The target is a bacterial mRNA interferase toxin of the RelE/StbE family, from a type II toxin-antitoxin system.

Target sequence: MVLYKTPSFIRAAKQLIKKNPYISNDFKNTLEKLAEDPFDAQLKTHKLKGRLFGSYACSVNYEIRIIFQLIKDDDKREKIILFEGIGTHDNVY

Starting nanobody, numbered sequentially along the chain: QVQLVESGGGLVQAGGSLRLSCAASGSTSDIDFMGWYRQAPGKQRELVAAIIDPTRYLYADSVKGRFTLSRDNAKNTVYLQMNSLKPEDTAVYYCNVGQFGRYWGQGTQVTVSS

The predicted pose of the binder on its target:
């Protein structure tokens, strides 16, 4: 999987880690698992409904979620994880 | 906070053209993802075209060569030029703008009659 981090996602992640340094290892581990298999059981990945239909959420820890889309780029024969958001459950849904 | 205004949908005969627009306003600094999705009755929402960074444009295979995505950075507006339209392109088209908190438009109906 290719991880595509938008500038807005990078900024949000940096701010979140600055305020919550204790999640840094969990965040790194989550990105590594996503790159191997976005449906790894430990990620608790699930499809979103409503206005976020077509996107997925996974868990960094019990509180923090990452929102992303799965995209195929057939021209480059790549599967892309496009990161859309990160934050607490209430802040991303 | 970002507000999106979608326009350009409608009814068109097969072979015709439409141009969709999505203008973003509000807290629009650093908008880096802009794209279009569509959802036909009974189908999942699918990506149609997106700008994921200044050098990378993605198109669904079903629209390559017919649809062209462009961006006017000064107006924070993305355009989808849809040519050689087919009945299979009939769907609600949604603008999607990447930012913290992900923003979606209300959708605009595109109907292509045979």
């Amino acid at each position: 999987m290719v991880l595509y981090k938008t500038p807005s996602f990078i900024r949000a992640a940096k701010q979140l880690i600055k305020k919550n340094p204790y999640i840094s290892n969990d965040f790194k581990n989550t990105l590594e698992k996503l790159a191997e298999d976005p449906f790894d059981a430990q990620l608790k990945t699930h499809k979103l409904k409503g206005r976020l239909f077509g996107s997925y959420a996974c868990s960094v820890n019990y509180e923090i979620r990452i929102i992303f889309q799965l995209i195929k780029d057939d021209d480059k024969r790549e599967k892309i994880i496009l990161f859309e958001g990160i934050g607490t459950h209430d802040n991303v849904y | 906070q970002v507000q999106l205004v979608e326009s350009g949908g409608g009814l068109v005969q097969a072979g015709g053209s439409l141009r969709l627009s999505c203008a973003a306003s509000g807290s629009t600094s650093d908008i880096d993802f802009m794209g279009w999705y569509r959802q036909a009755p009974g189908k999942q929402r699918e990506l149609v075209a997106a700008i994921i960074d200044p050098t990378r444009y993605l198109y669904a295979d079903s629209v390559k060569g017919r649809f062209t995505l462009s961006r006017d950075n000064a107006k924070n507006t993305v355009y989808l030029q849809m040519n050689s339209l087919k009945p299979e392109d009939t769907a609600v088209y949604y603008c999607n703008v990447g930012q913290f908190g992900r923003y979606w438009g209300q959708g605009t109906q595109v109907t292509v009659s045979s």

All structures here are computed rather than measured, as is every verdict on whether a change strengthens, weakens or maintains binding.

Round 1 makes two substitutions in the nanobody, D30T and R56W, and the variant ranks lower than the starting design. In that design, Asp30 in CDR1 forms a salt bridge with the target's Arg11, while Arg56 in CDR2 pairs with the target's Asp73 and Glu78. Neither threonine nor tryptophan carries a charge to sustain these pairings. The variant cannot be placed reliably on the target, and either substitution could be responsible.

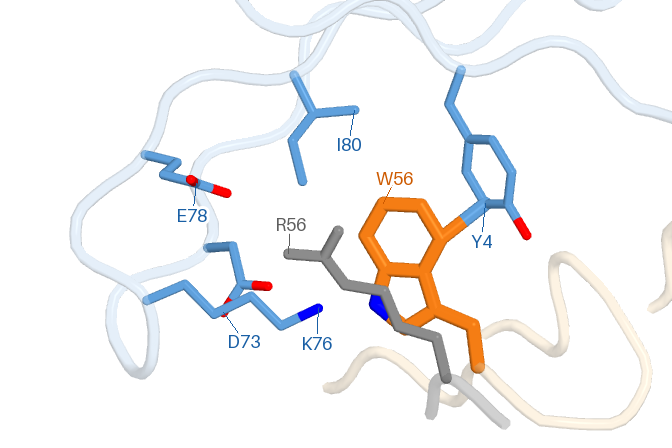
R56W near the target's Asp73, Lys76 and Glu78, with the old side chain in gray, the new one in orange and target residues in blue. Dashes in these pictures mark polar contacts in a single prediction; the text counts only contacts that most of the models share.

Round 2 tries R56I alone, giving what is expected to be a weaker binder than the parent sequence, the best design so far. Isoleucine puts a short hydrocarbon where arginine offered a positive charge to the target's Asp73 and Glu78. The binding mode becomes uncertain, but the likely lesson is that these salt bridges outweigh the cost of holding arginine near the target's positive Lys76.

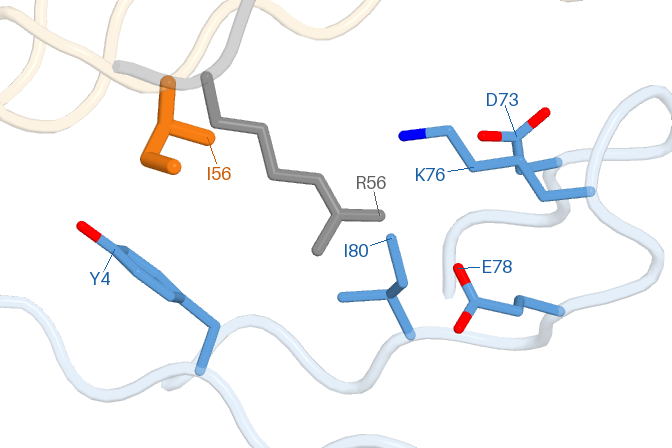
R56I with the target's Tyr4, Asp73, Lys76, Glu78 and Ile80.

With I52M, D53V and R102S together, round 3 ranks about level with the parent sequence and is not adopted. In CDR2, Met52 rests against the target's Tyr4 as isoleucine did, and Val53 makes a backbone hydrogen bond to that tyrosine, which Asp53 only grazed. In CDR3, Ser102 trades arginine's salt bridge with the target's Glu84 for a hydrogen bond and gives up contacts with Arg51 and Gln69. Gains and losses may be cancelling.

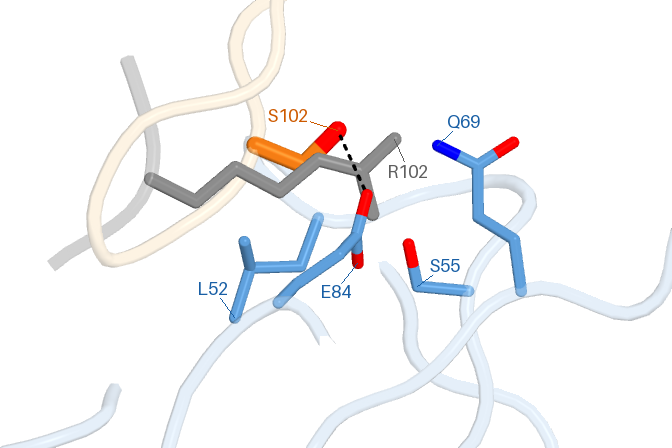
R102S beside the target's Leu52, Ser55, Gln69 and Glu84.

Round 4 tests L58F, and the ranking is essentially unchanged. The binder's Leu58, in CDR2, lies against Asp73 on a target strand. Phenylalanine keeps the position hydrophobic while adding bulk, but the model gives no dependable picture of where the ring goes. The parent sequence keeps its leucine.

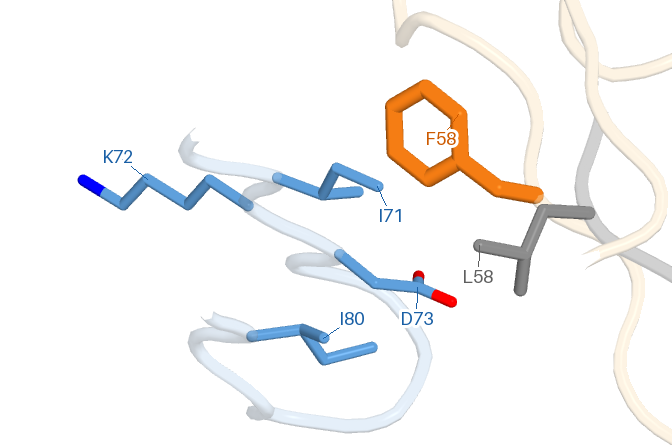
L58F with the target's Ile71, Lys72, Asp73 and Ile80.

Round 5 pairs I52Q with R102S and ranks lower, with no trustworthy model of the complex. Glutamine brings a polar amide to the spot where Ile52 met the target's Tyr4, and serine removes the charge that faced Glu84. Since R102S was tolerated in round 3, it is tempting to blame Gln52. That variant also carried D53V, however, so the comparison is not clean.

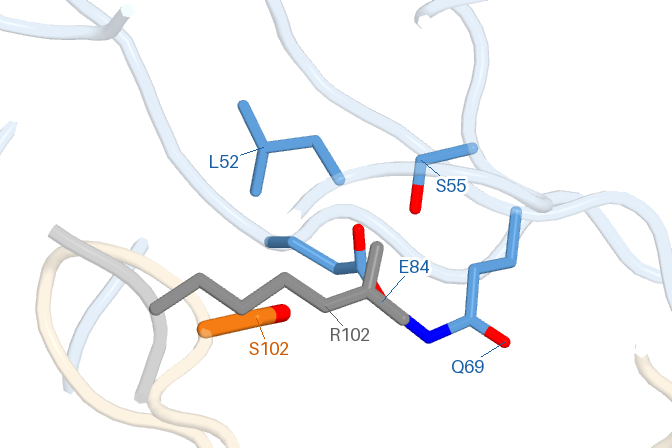
R102S laid onto the earlier design's pose, near the target's Ser55, Gln69 and Glu84.

D32Q and L58K follow in round 6, and the expected result is a weaker binder. Asp32 in CDR1 sits against the target's Thr6 and Pro7 and hydrogen bonds to the backbone of Ser8, where a helix begins. Exposed backbone amides at the start of a helix often favor an acidic partner, which glutamine is not. Lysine meanwhile puts a charge at the previously hydrophobic position 58. The variant's placement is too uncertain to separate these effects.

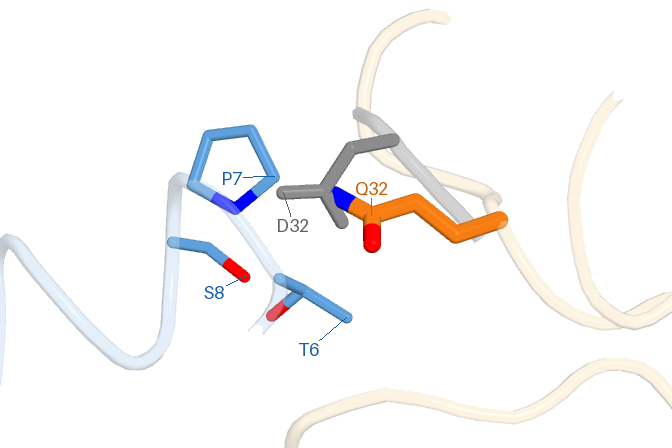
D32Q next to the target's Thr6, Pro7 and Ser8.

Round 7 combines D32E, G98L and R102K, and this variant ranks higher. Glu32 keeps the acidic group and the bond to the target's Ser8 backbone, and its longer side chain adds further hydrogen bonding and close contact with that serine. In CDR3, Leu98 reaches the target's Thr6 and Glu84, where glycine had only brushed Ser8. Lys102 preserves the salt bridge to Glu84 but exchanges arginine's contacts with Arg51 and Gln69 for contact with Leu52 and a hydrogen bond to Ser55.

Elsewhere, the binder's Asp30 loses its salt bridge to Arg11 and Phe100 leaves the target's Ala12, so neither contact appears essential. No single substitution can take the credit, and all three enter the parent sequence.

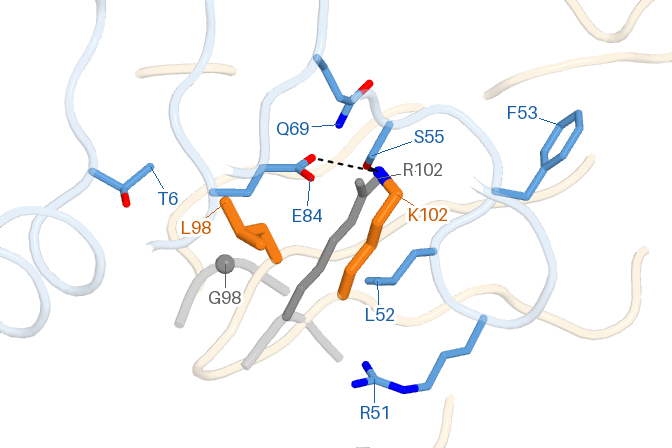
R102K and G98L among the target's Thr6, Leu52, Ser55, Gln69 and Glu84.

Round 8 introduces D53V by itself, and the variant is expected to be a stronger binder. Val53 makes no lasting contact with the target, and the backbone bond seen in round 3 is absent. The neighboring Ile52 does gain contact with the target's Ile80, while Leu98 loses Thr6. Valine may help indirectly by adjusting CDR2 or removing a charge near a hydrophobic patch, though the contacts do not settle this. D53V is carried forward.

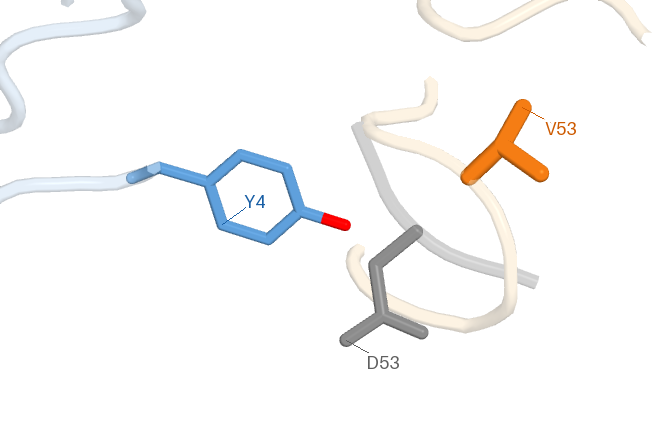
D53V beside the target's Tyr4.

In round 9, R56Y and K102S produce a variant that ranks lower than the parent sequence. Tyr56 hydrogen bonds to the target's Asp73 and leans on Ile80, but the salt bridges to Asp73 and Glu78 are gone. Ser102 likewise retains only a hydrogen bond to Glu84, losing Leu52 and Ser55. Neutral hydrogen bonds seem poor replacements for charge pairs here, even with the binder's Leu98 now touching the target's Leu82.

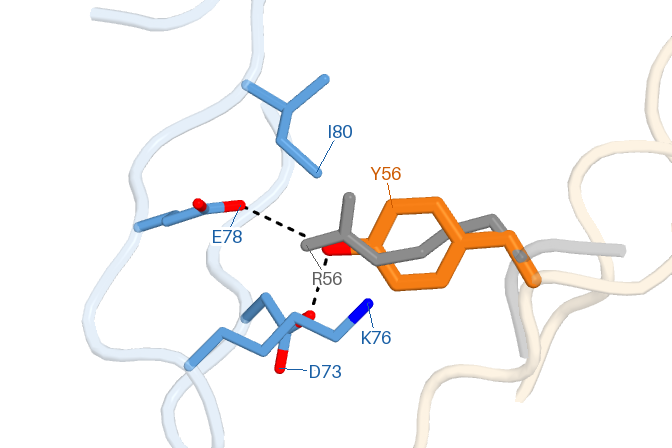
R56Y with the target's Asp73, Lys76, Glu78 and Ile80.

Round 10 makes the single substitution L58I, which ranks higher and joins the parent sequence. Ile58 keeps leucine's contact with the target's Asp73 and also reaches Ile71 on the same strand, while the binder's Arg56 regains contact with Lys76. Leucine and isoleucine have the same atoms, so the benefit probably comes from shape. Branching closer to the backbone seems to present the hydrophobic surface to Ile71 better than leucine does, whereas the extra bulk of phenylalanine brought no gain.

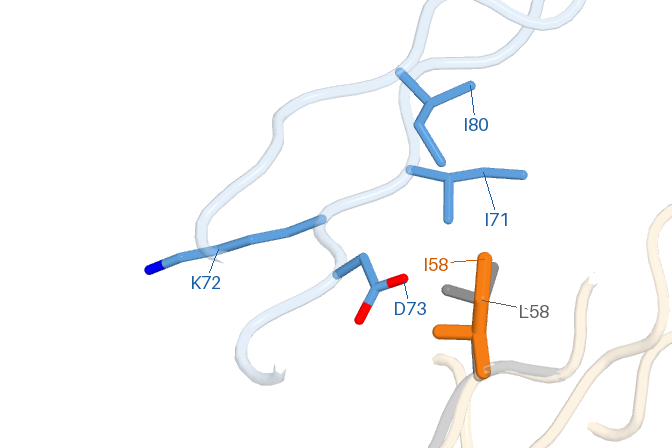
L58I against the target's Ile71 and Asp73, with Lys72 and Ile80 nearby.

R56E, in round 11, is expected to make a much weaker binder. Glu56 does find partners on the target, forming a salt bridge with Lys76 and a hydrogen bond with Tyr4. It also gives up the bridges to Asp73 and Glu78 and places a negative charge close to Asp73. This patch holds both charges, but its acidic residues apparently dominate, so satisfying the lysine is a poor trade.

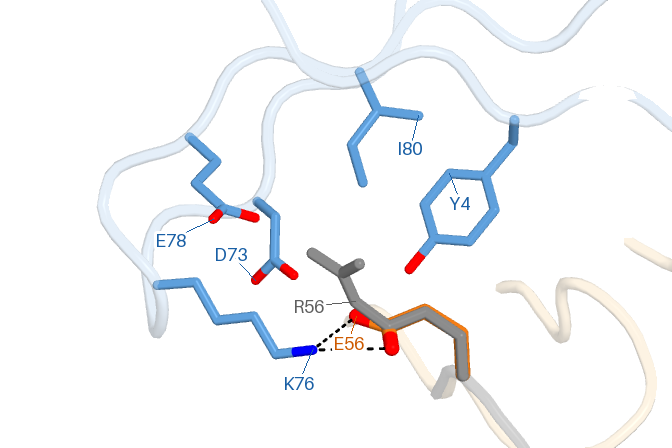
R56E among the target's Tyr4, Asp73, Lys76 and Glu78.

Round 12 brings F33I together with R56W, and the variant ranks far lower. Phe33 in CDR1 had covered the target's Ile71 and Leu82, a hydrophobic surface that the smaller isoleucine may be unable to span. Tryptophan again removes the salt bridges at position 56. No reliable complex emerges, so the share due to each substitution is unknown.

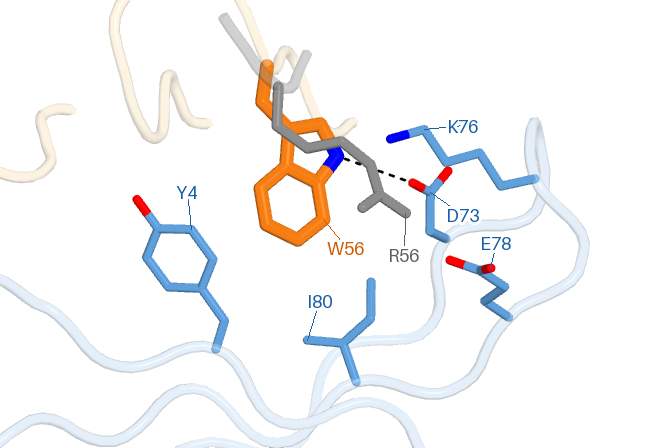
R56W with the target's Tyr4, Asp73, Lys76, Glu78 and Ile80.

Round 13 changes adjacent CDR3 residues, Q99I and F100G, and the variant is expected to bind more strongly. Position 99 has no persistent target contact before or after, and glycine gives up Phe100's contact with the target's Ser8. The gains appear elsewhere, as the binder's Phe33 settles against Gln69 and Lys102 fits more closely against Glu84. A more flexible, less bulky loop might let these residues seat better, but that is an inference about the pair. Both substitutions pass into the parent sequence.

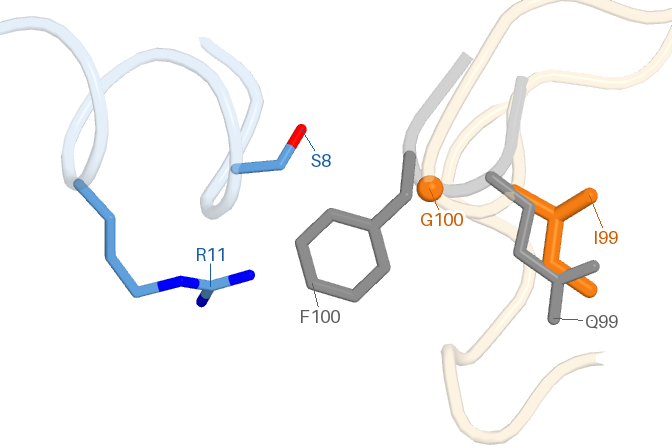
F100G and Q99I near the target's Ser8 and Arg11.

Y57D, N96S and L98M make up round 14, which ranks lower. Met98 touches more of the target than leucine did, adding Thr6 and Leu82 to Glu84. However, the shorter Ser96 in CDR3 loses asparagine's hydrogen bond to the target's Gln69, and Asp57 in CDR2 drops tyrosine's marginal contact with Asp73. The binder's Phe33 also slips off Gln69, and Lys102 off Leu52. Loosening around Gln69 is a plausible cause, although no substitution is isolated.

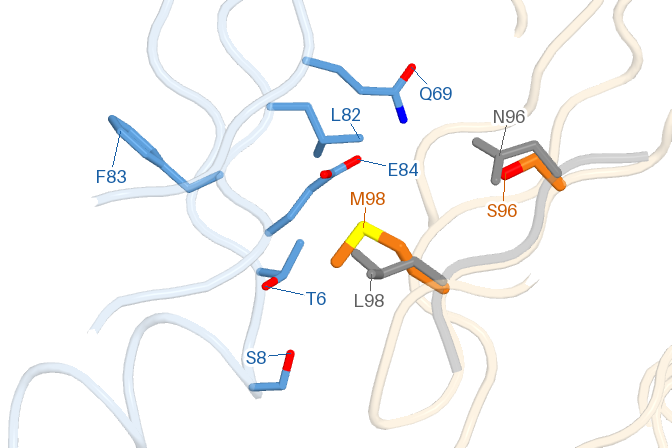
L98M and N96S with the target's Thr6, Gln69, Leu82 and Glu84.

Round 15 tests F33H alone, and a weaker binder is expected. Phenylalanine lies across the target's Gln69, Ile71 and Leu82, whereas histidine reaches only Leu82. The hydrogen bond from the binder's Asn96 to Gln69 disappears too. A smaller, more polar ring seems a poor match for this largely hydrophobic strand surface.

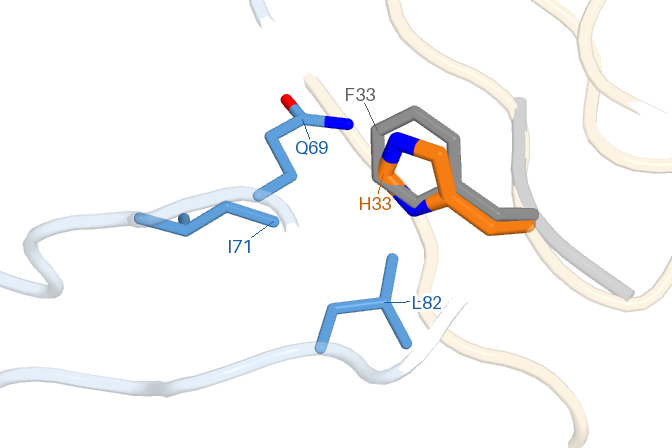
F33H facing the target's Gln69, Ile71 and Leu82.

With E32S, the round 16 variant ranks lower than the parent sequence. Serine still touches the target's Thr6 but loses Pro7 and all hydrogen bonding to Ser8. The binder's Phe33 also loses Gln69, although Leu98 picks up Leu82. Together with the glutamine variant of round 6, this suggests that the start of the target helix prefers an acidic group with enough reach.

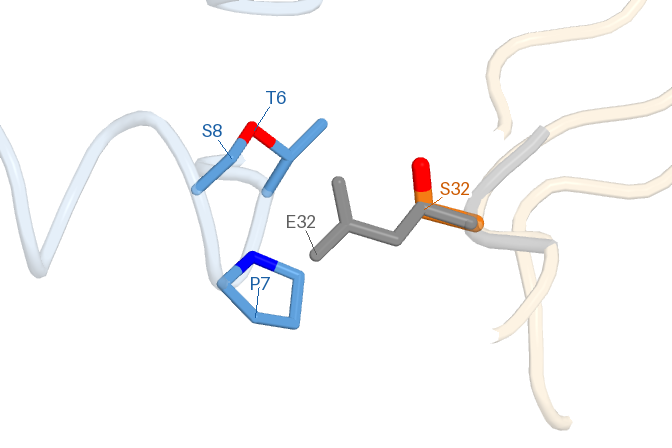
E32S beside the target's Thr6, Pro7 and Ser8.

Round 17 tries F33M, which is expected to weaken binding. Methionine is hydrophobic, yet like histidine it keeps only the target's Leu82 and lets go of Gln69 and Ile71. Hydrophobicity alone therefore seems insufficient, and the broad, flat face of phenylalanine is probably what spans these residues.

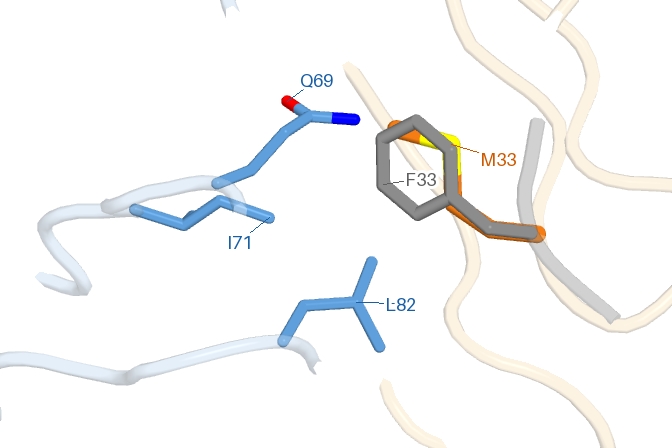
F33M with the target's Gln69, Ile71 and Leu82.

Round 18 combines R56K, I58V and N96R, and the variant ranks lower. Lys56 preserves the salt bridges to the target's Asp73 and Glu78, and Val58 still meets Ile71 and Asp73. The largest rearrangement is at Arg96, which abandons the target's Gln69 to hydrogen bond with Ser55 and the backbone of Phe53, while the binder's Lys102 loses its own bond to Ser55. Competition between these positive side chains may be the problem, but costs from lysine or valine cannot be excluded.

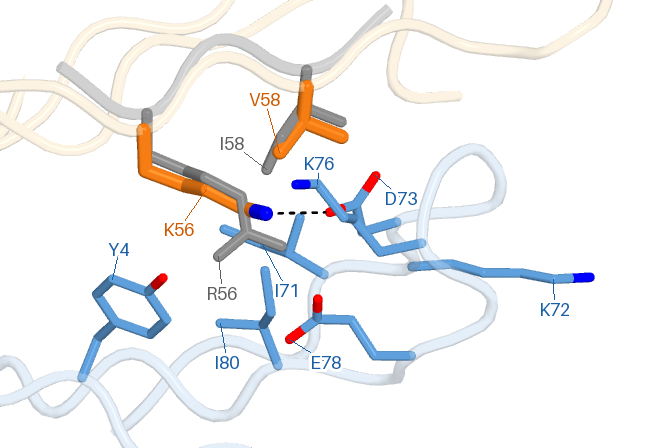
R56K and I58V near the target's Tyr4, Ile71, Asp73 and Glu78.

The best design overall comes from round 13. It carries D32E, D53V, L58I, G98L, Q99I, F100G and R102K, ranks far higher than the starting nanobody and has a confidently predicted interface.

Final sequence: QVQLVESGGGLVQAGGSLRLSCAASGSTSDIEFMGWYRQAPGKQRELVAAIIVPTRYIYADSVKGRFTLSRDNAKNTVYLQMNSLKPEDTAVYYCNVLIGGKYWGQGTQVTVSS

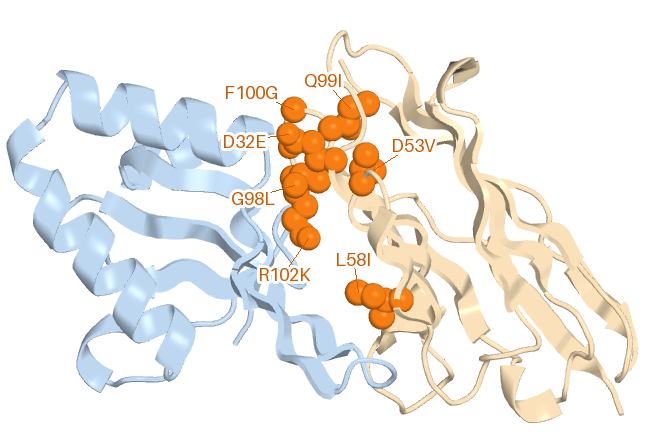
The whole final complex, with the target in pale blue, the binder in pale orange and side chains that differ from the start as orange spheres.

For this target, the predictions favor a binder that covers the exposed strands with well-shaped hydrophobic side chains and meets the nearby acids with positive charges. On the binder, that means phenylalanine at 33 over the target's Gln69, Ile71 and Leu82, isoleucine at 58 against Ile71 and Asp73, and isoleucine at 52 against Tyr4 and Ile80. Arginine at 56 serves Asp73 and Glu78. Lysine at 102 serves Glu84 and Ser55, with Leu98 alongside, though these two were only introduced as part of a group.

The favored polar contacts run from the binder's Glu32 to the helix start at Ser8, and from its Asn96 and Tyr37 to Gln69. Framework residues, never varied here, complete the modelled interface: Arg45 and Trp104 meet the target's Phe53, and Lys64 pairs with Asp75. Valine at 53 and the Ile99 and Gly100 pair appear to help without holding the target directly.

The predictions argue most strongly against an acid at position 56, and also against neutral residues there, smaller or more polar replacements for Phe33, and a short, uncharged side chain at 32. More tentatively, they discourage substitutions that give up the hydrogen bond from position 96 to the target's Gln69.